# Reading a minibinder interface on a Natrinema DUF7344 protein

How does a small helical protein cover a surface that mixes hydrocarbon with charge? Burying nonpolar side chains releases ordered water, but any polar group buried along with them needs a new partner. Our target, a DUF7344 domain-containing protein from Natrinema, poses this problem with leucine- and valine-rich helices bordered by charged residues and loops.

Target sequence: MNGEGATVGSGRTVGESRTAVRTDGGGGGLDRLLDLVSSHRRRYALYYLRKNEAATVDELAEQLATNRETVSESPSTEQLNRARGALIHTVLPRLQAAGCIEYDRRSGTIRYRQPTQSLTTVLDVCSELESAPMESE

Starting 65-residue minibinder: SKVEEMERYLEKLMNAELTEEQREEFEKMREEFLEKNKGKYSPYQAMFLSFILFALFQMEIKKNQ

Computed backbone of the complex, before any changes:
Amino acid sequence: MNGEGATVGSGRTVGESRTAVRTDGGGGGLDRLLDLVSSHRRRYALYYLRKNEAATVDELAEQLATNRETVSESPSTEQLNRARGALIHTVLPRLQAAGCIEYDRRSGTIRYRQPTQSLTTVLDVCSELESAPMESE
Amino acid sequence: SKVEEMERYLEKLMNAELTEEQREEFEKMREEFLEKNKGKYSPYQAMFLSFILFALFQMEIKKNQ
């Protein structure tokens, strides 16, 4: 007896919608989109690929290791290995499954596929959030 | 904490940029999303996604003007 499914009814509220946030034409699409960008590594991989259109796994790993925190120096070998492992085993498979990239495991090359307008919009929002200082007022 | 700081900031944005009716709509939408996805996200991830939802909500408001 898992879950109640009681929340299903709200997803098809029709004519009375005052303000409805939509992606790809369905509520399930919004959930998948938000899940895709919920990961720091997935966001930064997408930012790099959007800018550069293509990368090798090694190039992307270096970018992610450099951007982990406030690293201003070259990442250590250990940091690079962790980033590479995360890319190969979790980040890239998830992005490929979402249709955002083409990943050739043999050559280690990654290409950005033009995403939906919704993903583009959400990535712009994410990028702004990453840049905005958290005001302490 | 960082998450509490984010919560305060989102509250400030809602108060500054939404009417009471819009705030109620946004809070309902956000609560439904977080409940549907209960257990999926860390507190930080949940807050980050909340800001995304807020931005998307504001875009829909502007489309309706």
């Amino acid at each position: 007896m898992n879950g109640e499914g009681a929340t299903v009814g709200s997803g098809r509220t029709v004519g009375e919608s005052r303000t409805a946030v939509r992606t790809d034409g369905g509520g399930g699409g919004l959930d998948r989109l938000l899940d895709l960008v919920s990961s720091h590594r997935r966001r930064y991989a997408l930012y790099y690929l959007r800018k550069n259109e293509a990368a090798t796994v090694d190039e992307l790993a270096e970018q992610l290791a450099t951007n982990r925190e406030t690293v201003s120096e070259s990442p250590s070998t250990e940091q690079l290995n962790r980033a590479r492992g995360a890319l190969i085993h979790t980040v890239l498979p998830r992005l490929q499954a979402a249709g955002c990239i083409e990943y050739d495991r043999r050559s280690g090359t990654i290409r950005y596929r033009q995403p939906t307008q919704s993903l583009t919009t959400v990535l712009d929002v994410c990028s702004e959030l990453e840049s905005a200082p958290m005001e302490s007022e | 904490s960082k998450v509490e700081e984010m919560e305060r900031y989102l509250e400030k944005l809602m108060n500054a940029e939404l009417t009471e009716e819009q705030r109620e709509e946004f809070e309902k939408m956000r609560e439904e999303f977080l409940e549907k996805n209960k257990g999926k996200y860390s507190p930080y991830q949940a807050m980050f996604l909340s800001f995304i939802l807020f931005a998307l909500f504001q875009m829909e408001i502007k489309k309706n003007q």

All structures and binding effects here are model predictions, and experiments might show otherwise.

The binder's helix 3 initially lies against the target's helices. Helix 2 and the following loop meet the target around D31 and D35, helices 2 and 3 reach its loop at R18 to V21, and helix 1 touches its M134. Every mutation is in the binder, and each mutant is compared with the parent sequence, meaning the best design so far.

## E60Q

For the E60Q variant, the predicted binding affinity declines. E60, in helix 3, rests against target T19 and A20, whereas Q60 finds no lasting partner. The binder shifts: its I52 gains target V125, but its E25 loses a salt bridge to target R18 and its F57 leaves target T19. Glutamine keeps the shape and removes the charge, so that charge may help position the binder along this loop.

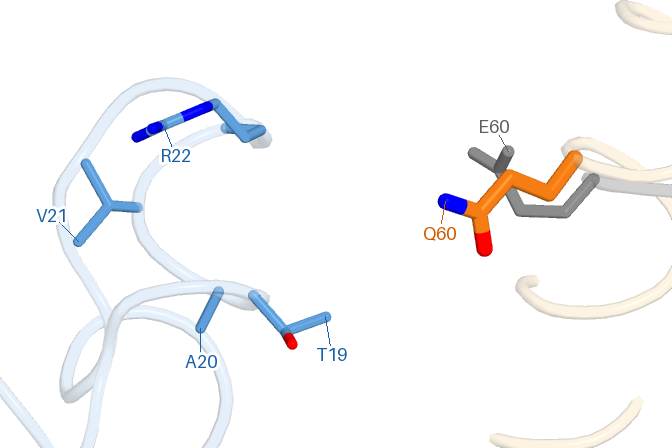
E60Q beside target T19, A20, V21 and R22, with the old side chain gray, the new one orange and target residues blue. These views use one predicted model apiece and draw its polar contacts as dashes; the text follows the consensus of the predictions, so the two can differ.

## Y9R

Adding Y9R to the binder should make binding tighter. Both side chains pack from helix 1 against target M134, arginine presumably using its hydrocarbon stem. Its charge may suit the target's acidic tail, but no new salt bridge appears, and the shifted pose loses the one between binder E25 and target R18. The contacts leave the gain unexplained. Y9R joins the parent sequence.

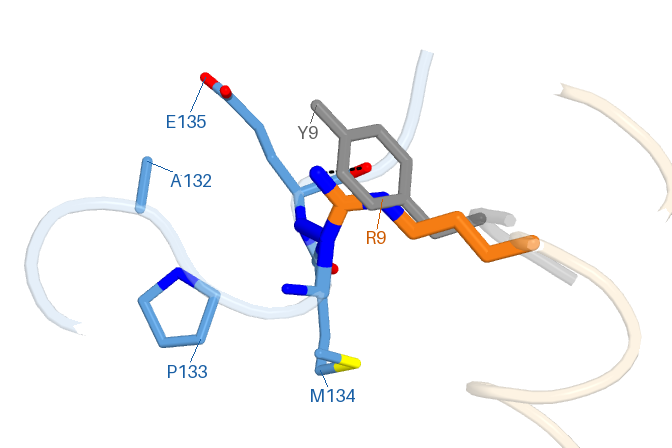
Y9R with target A132, P133, M134 and E135.

## Y41H

Swapping in Y41H is predicted to leave a much weaker binder. Y41, in the loop before helix 3, hydrogen-bonds to target D35 and packs against target S38. With histidine, the binder has no reliable placement. Histidine can also donate a hydrogen bond, but it is shorter and probably cannot satisfy both contacts.

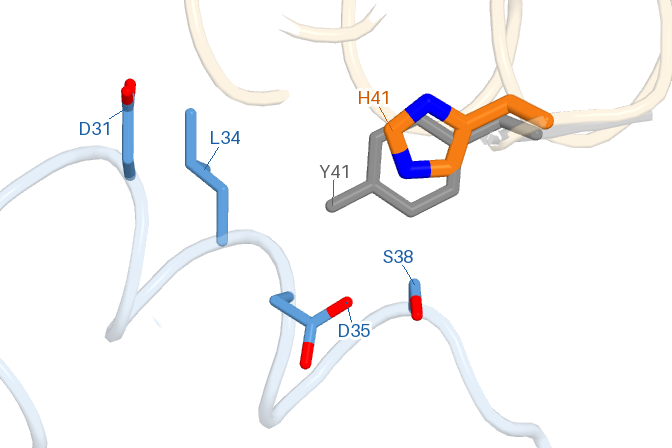
Y41H laid onto the parent's pose, near target D31, L34, D35 and S38.

## K40W

For the K40W variant, computed affinity falls sharply. In the parent sequence, the loop residue K40 forms a salt bridge with target D35. The mutant's position on the target is uncertain. A bulky, neutral indole cannot replace that charge pairing, which is a likely source of the loss.

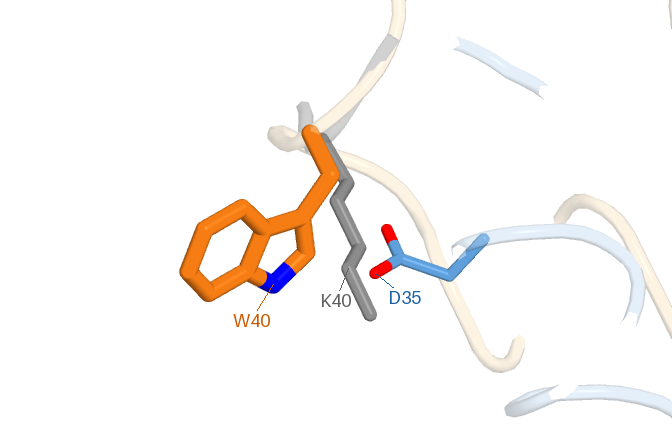
K40W laid onto the parent's pose, beside target D35.

## R9L + F33L + L56F

Adding R9L + F33L + L56F should make binding far weaker. The parent packs R9 on target M134, F33 of helix 2 on target D31 and L34, and L56 of helix 3 on target V122. No convincing complex emerges for the mutant. All the replacements are hydrophobic, so shape may be at issue, as may the lost charge, but we cannot single out a mutation.

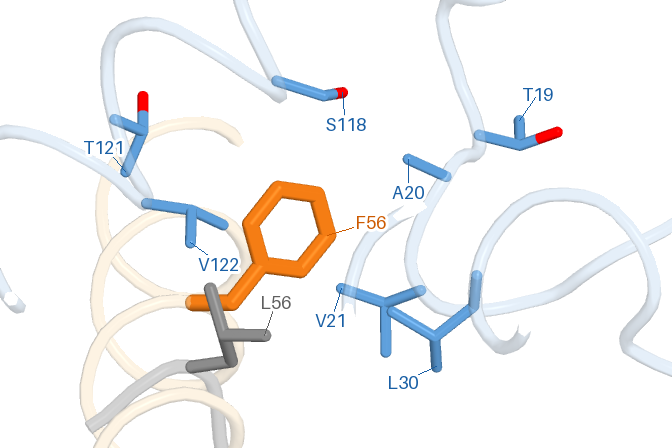
L56F among target T19, A20, V21, L30, S118, T121 and V122.

## L49V + A55L + E60R

Swapping in L49V + A55L + E60R is expected to weaken the binder greatly. Along helix 3, L49 covers target L34 and S38, A55 meets target V125, and E60 only grazes target T19. The mutant docks too uncertainly to assign contacts. Valine could leave a gap, leucine could crowd alanine's space, and arginine reverses a charge; any might contribute.

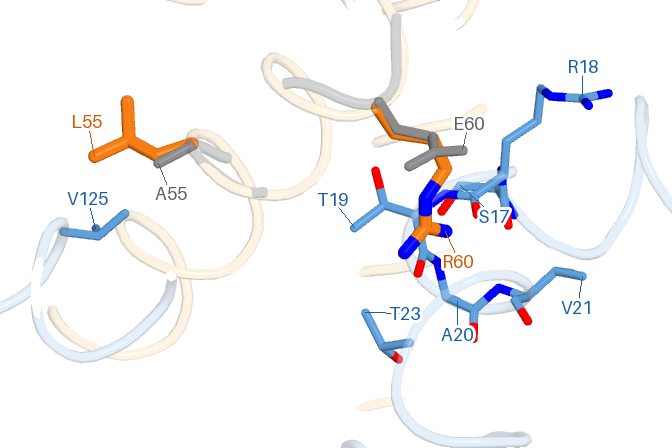
E60R and A55L laid onto the parent's pose, with target S17 to V21, T23 and V125.

## F57Q

For the F57Q variant, predicted affinity drops steeply. The ring of F57, in helix 3, lies against target T19, while glutamine holds no steady contact. The binder also moves, separating its M6 from target M134 and its K40 from target D35. These distant losses suggest that the ring helps set the whole binder's orientation.

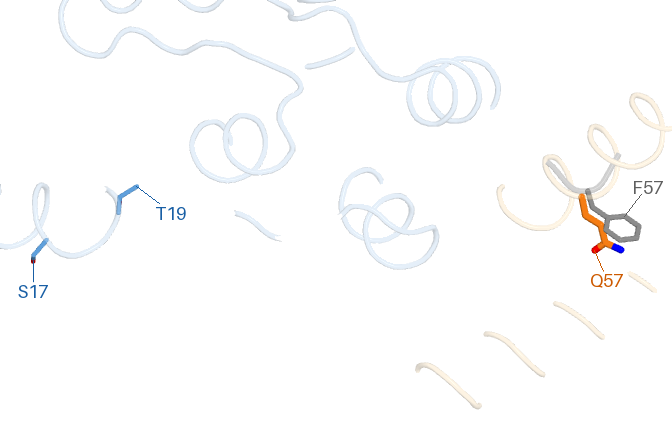
F57Q beside target S17 and T19.

## K12R + K40L + L53V

Adding K12R + K40L + L53V should loosen binding considerably. In the parent, K12 of helix 1 touches target E137, K40 pairs with target D35, and L53 of helix 3 packs on target L34. The mutant has no dependable pose. Losing the charge at position 40 fits the K40W result, although the shorter valine or larger arginine could also matter.

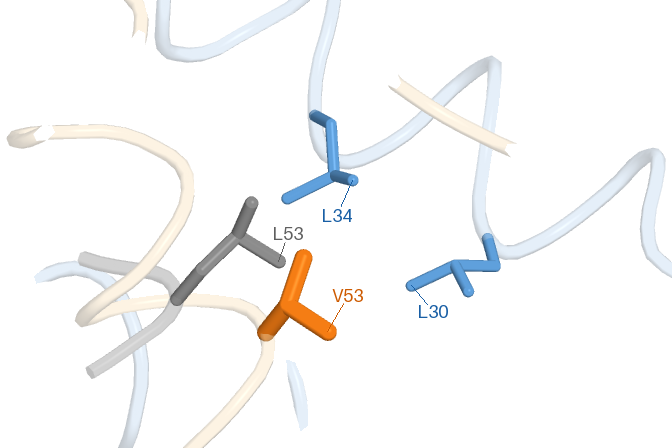
L53V near target L30 and L34.

## L13R + E27I + F51L

Swapping in L13R + E27I + F51L is predicted to give a stronger binder. Positions 13 and 27, in helices 1 and 2, make no persistent target contact before or after. In helix 3, L51 keeps phenylalanine's contact with target L129 but gives up target M134, while binder E60 gains target V21. Leucine may fit better, or the other mutations may act through the binder's fold; their contributions cannot be separated. All three enter the parent sequence.

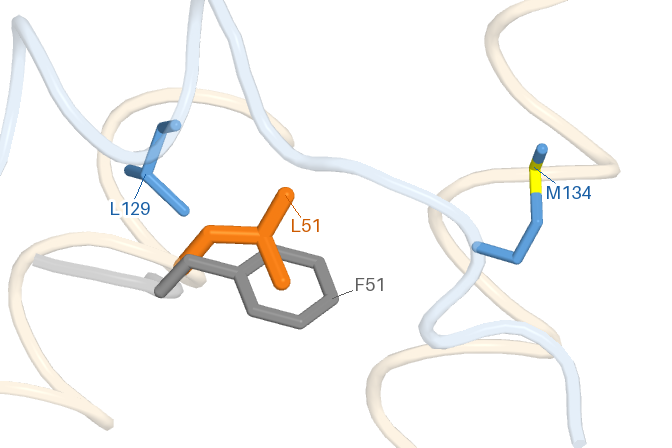
F51L with target L129 and M134.

## I52K

For the I52K variant, modelled affinity declines severely. I52 sits mid-helix 3, against target L34, V125 and C126, and with lysine there the binder finds no trustworthy position. This patch offers no counter-charge, so burying an ammonium group would probably cost its hydration with little return.

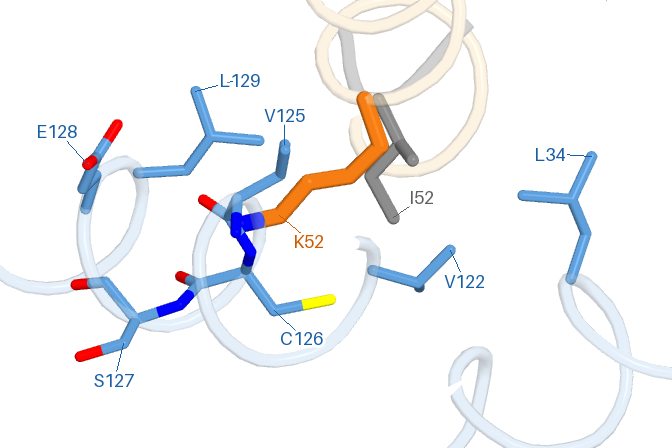
I52K laid onto the parent's pose, with target L34, V122 and V125 to L129.

## E21L + E25N + M59F

Adding E21L + E25N + M59F should make binding weaker. Position 21, in helix 2, has no stable target contact in either form. Nearby, E25 packs on target S17 and hydrogen-bonds to target T19, whereas the shorter N25 merely brushes target R22. F59, in helix 3, retains methionine's contact with target T121, but binder F57 loses target T19. A looser hold on the target's loop is a plausible cause, though no mutation is isolated.

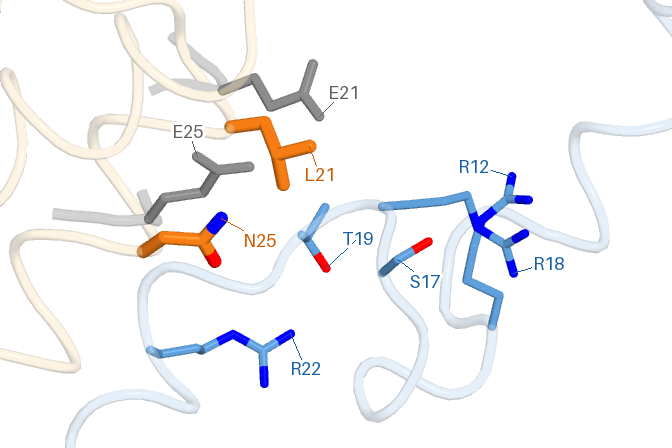
E25N and E21L with target R12, S17, R18, T19 and R22.

## L56R

Swapping in L56R is expected to leave a far weaker binder. L56 in helix 3 packs against target V21 and V122, linking a loop to a helix. The arginine mutant cannot be placed with confidence. Its long, charged side chain probably suits neither the size nor the nonpolar character of the space between those valines.

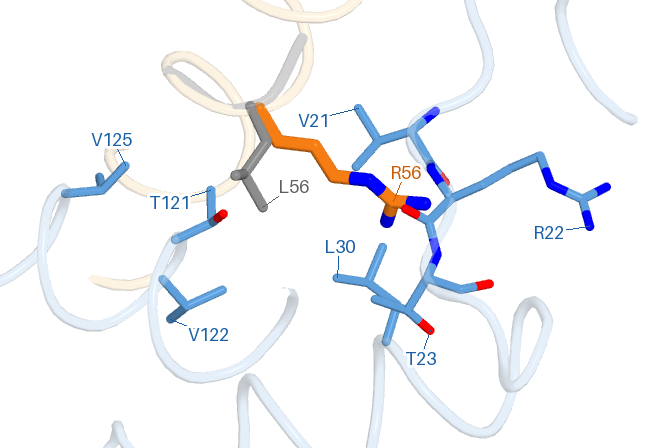
L56R laid onto the parent's pose, among target V21, R22, T23, L30, T121, V122 and V125.

## E21K

For the E21K variant, predicted affinity holds about steady. Neither glutamate nor lysine at this helix 2 position keeps a contact with the target, which probably explains why a charge reversal is tolerated. The parent sequence retains E21.

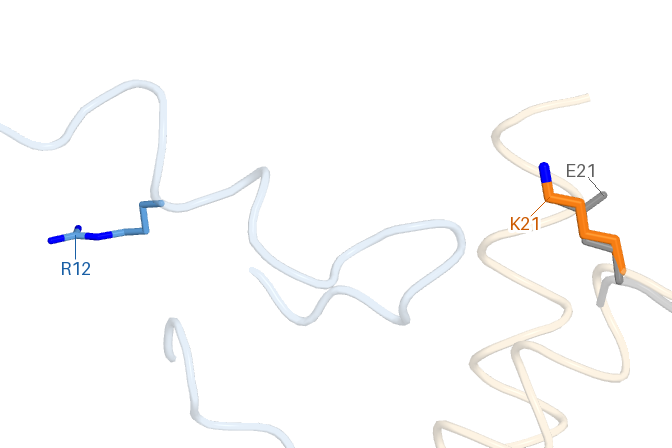
E21K with target R12.

## I27E + I52P + M59E

Adding I27E + I52P + M59E should make binding much weaker. Position 27 remains out of steady contact. P52 trades isoleucine's partners, target L34, V125 and C126, for target T121 and V122. E59 leaves target T121 and hydrogen-bonds to target S118, including its backbone. As the pose shifts, binder L56 exchanges target V21 for S118, and binder A55 loses target V125. Proline lacks a backbone NH and may distort helix 3. Whatever the cause, new hydrogen bonds do not make up the loss.

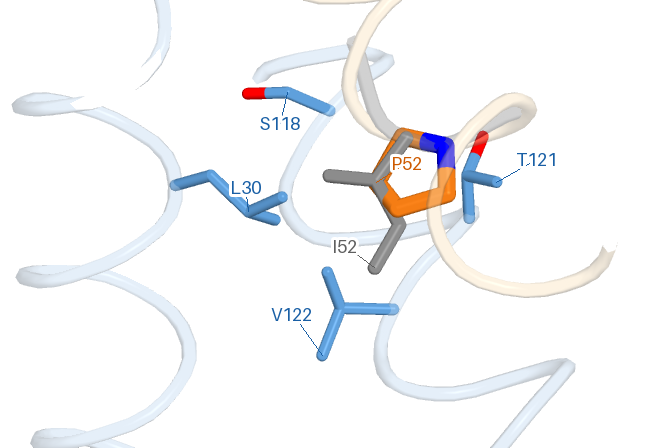
I52P with the parent laid onto the new pose, near target L30, S118, T121 and V122.

## F48L + L53F + A55M

Swapping in F48L + L53F + A55M is predicted to weaken the binder drastically. In the parent's helix 3, F48 spans target R43, C126, L129 and E130, while L53 meets target L34 and A55 meets target V125. The mutant's docking is unresolved. The face stays nonpolar, so shrinking one side chain while enlarging two may spoil its fit.

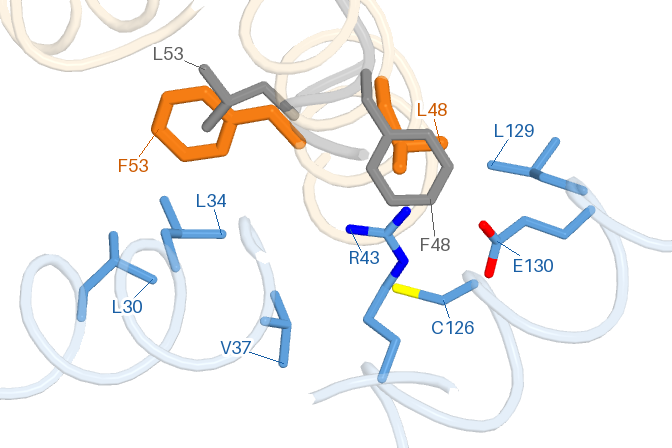
F48L and L53F with target L30, L34, V37, R43, C126, L129 and E130.

## K36A + L51F + A55G

For the K36A + L51F + A55G variant, computed affinity plunges. K36 in helix 2 forms a salt bridge with target D31, while L51 and A55 pack on target L129 and V125. No credible pose remains. Alanine cannot pair with aspartate, and glycine removes a methyl group and tends to destabilize helices. Earlier parents accommodated F51, making the other mutations likelier causes, though this is not established.

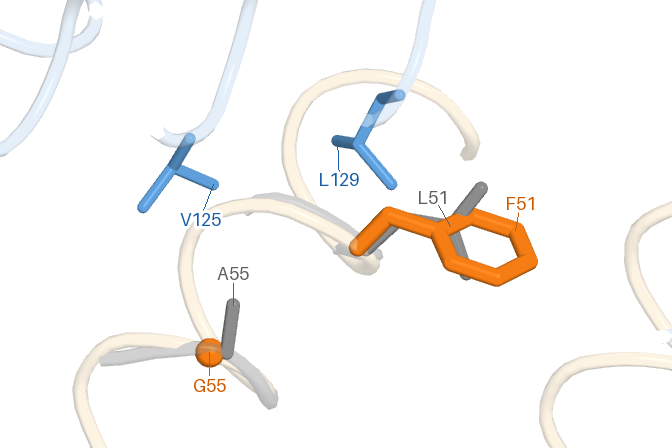
L51F and A55G laid onto the parent's pose, beside target V125 and L129.

## F48W + I52M + F57L

Adding F48W + I52M + F57L should weaken binding markedly. W48 keeps phenylalanine's partners, and M52 adds target V37 and V122 to isoleucine's. L57, however, loses target T19 and V21. The pose shifts, breaking the hydrogen bond from binder E25 to target T19 and pulling binder L56 and E60 off target V21. As with F57Q, removing the ring may release this loop, although the other mutations could also displace the binder.

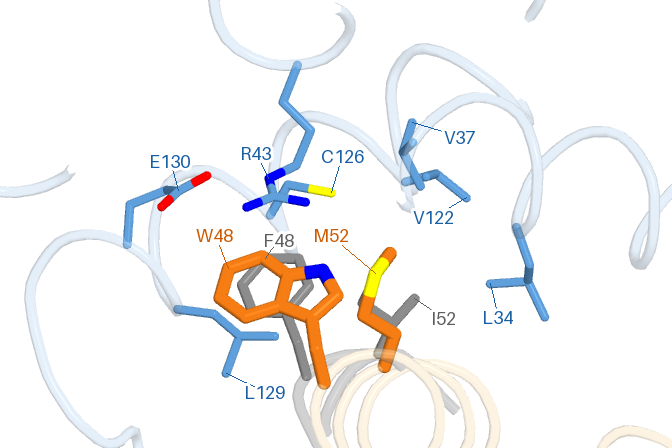
I52M and F48W with target L34, V37, R43, V122, C126, L129 and E130.

## What this target wants from a binder

The best design carries Y9R + L13R + E27I + F51L. It has a confidently modelled interface and is predicted to bind far better than the starting design.

Final sequence: SKVEEMERRLEKRMNAELTEEQREEFIKMREEFLEKNKGKYSPYQAMFLSLILFALFQMEIKKNQ

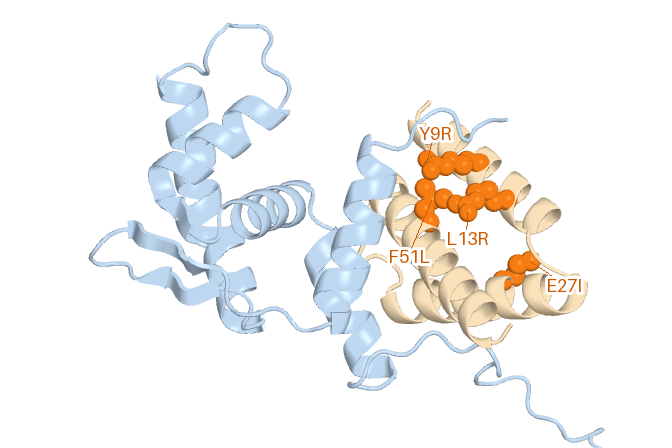
The final complex, with the target pale blue, the binder pale orange and side chains that differ from the start as orange spheres.

The predictions favor a closely fitted, nonpolar face on helix 3. Binder I52 covers target L34, V125 and C126, and binder L56 joins target V21 and V122; a positive charge at either position is strongly disfavored. Binder F48, L49, L51, L53, A55 and M59 complete the face, though their size preferences are less certain because they change only in combinations.

At one edge, the predictions favor a cation at binder position 40 and tyrosine at 41, both serving target D35, while binder K36 pairs with target D31. At the other, they favor an aromatic ring at 57 and glutamate at 60 against the target's T19 to V21 loop, with binder E25 supplying a hydrogen bond. Arginine is preferred to tyrosine at binder position 9, although it has no steady target contact in the final model.

The changes to avoid, on these predictions, are those that bury charge in the central patch, strip the target's aspartates of their partners or release its loop. Extra contacts in one place need not repay losses in another.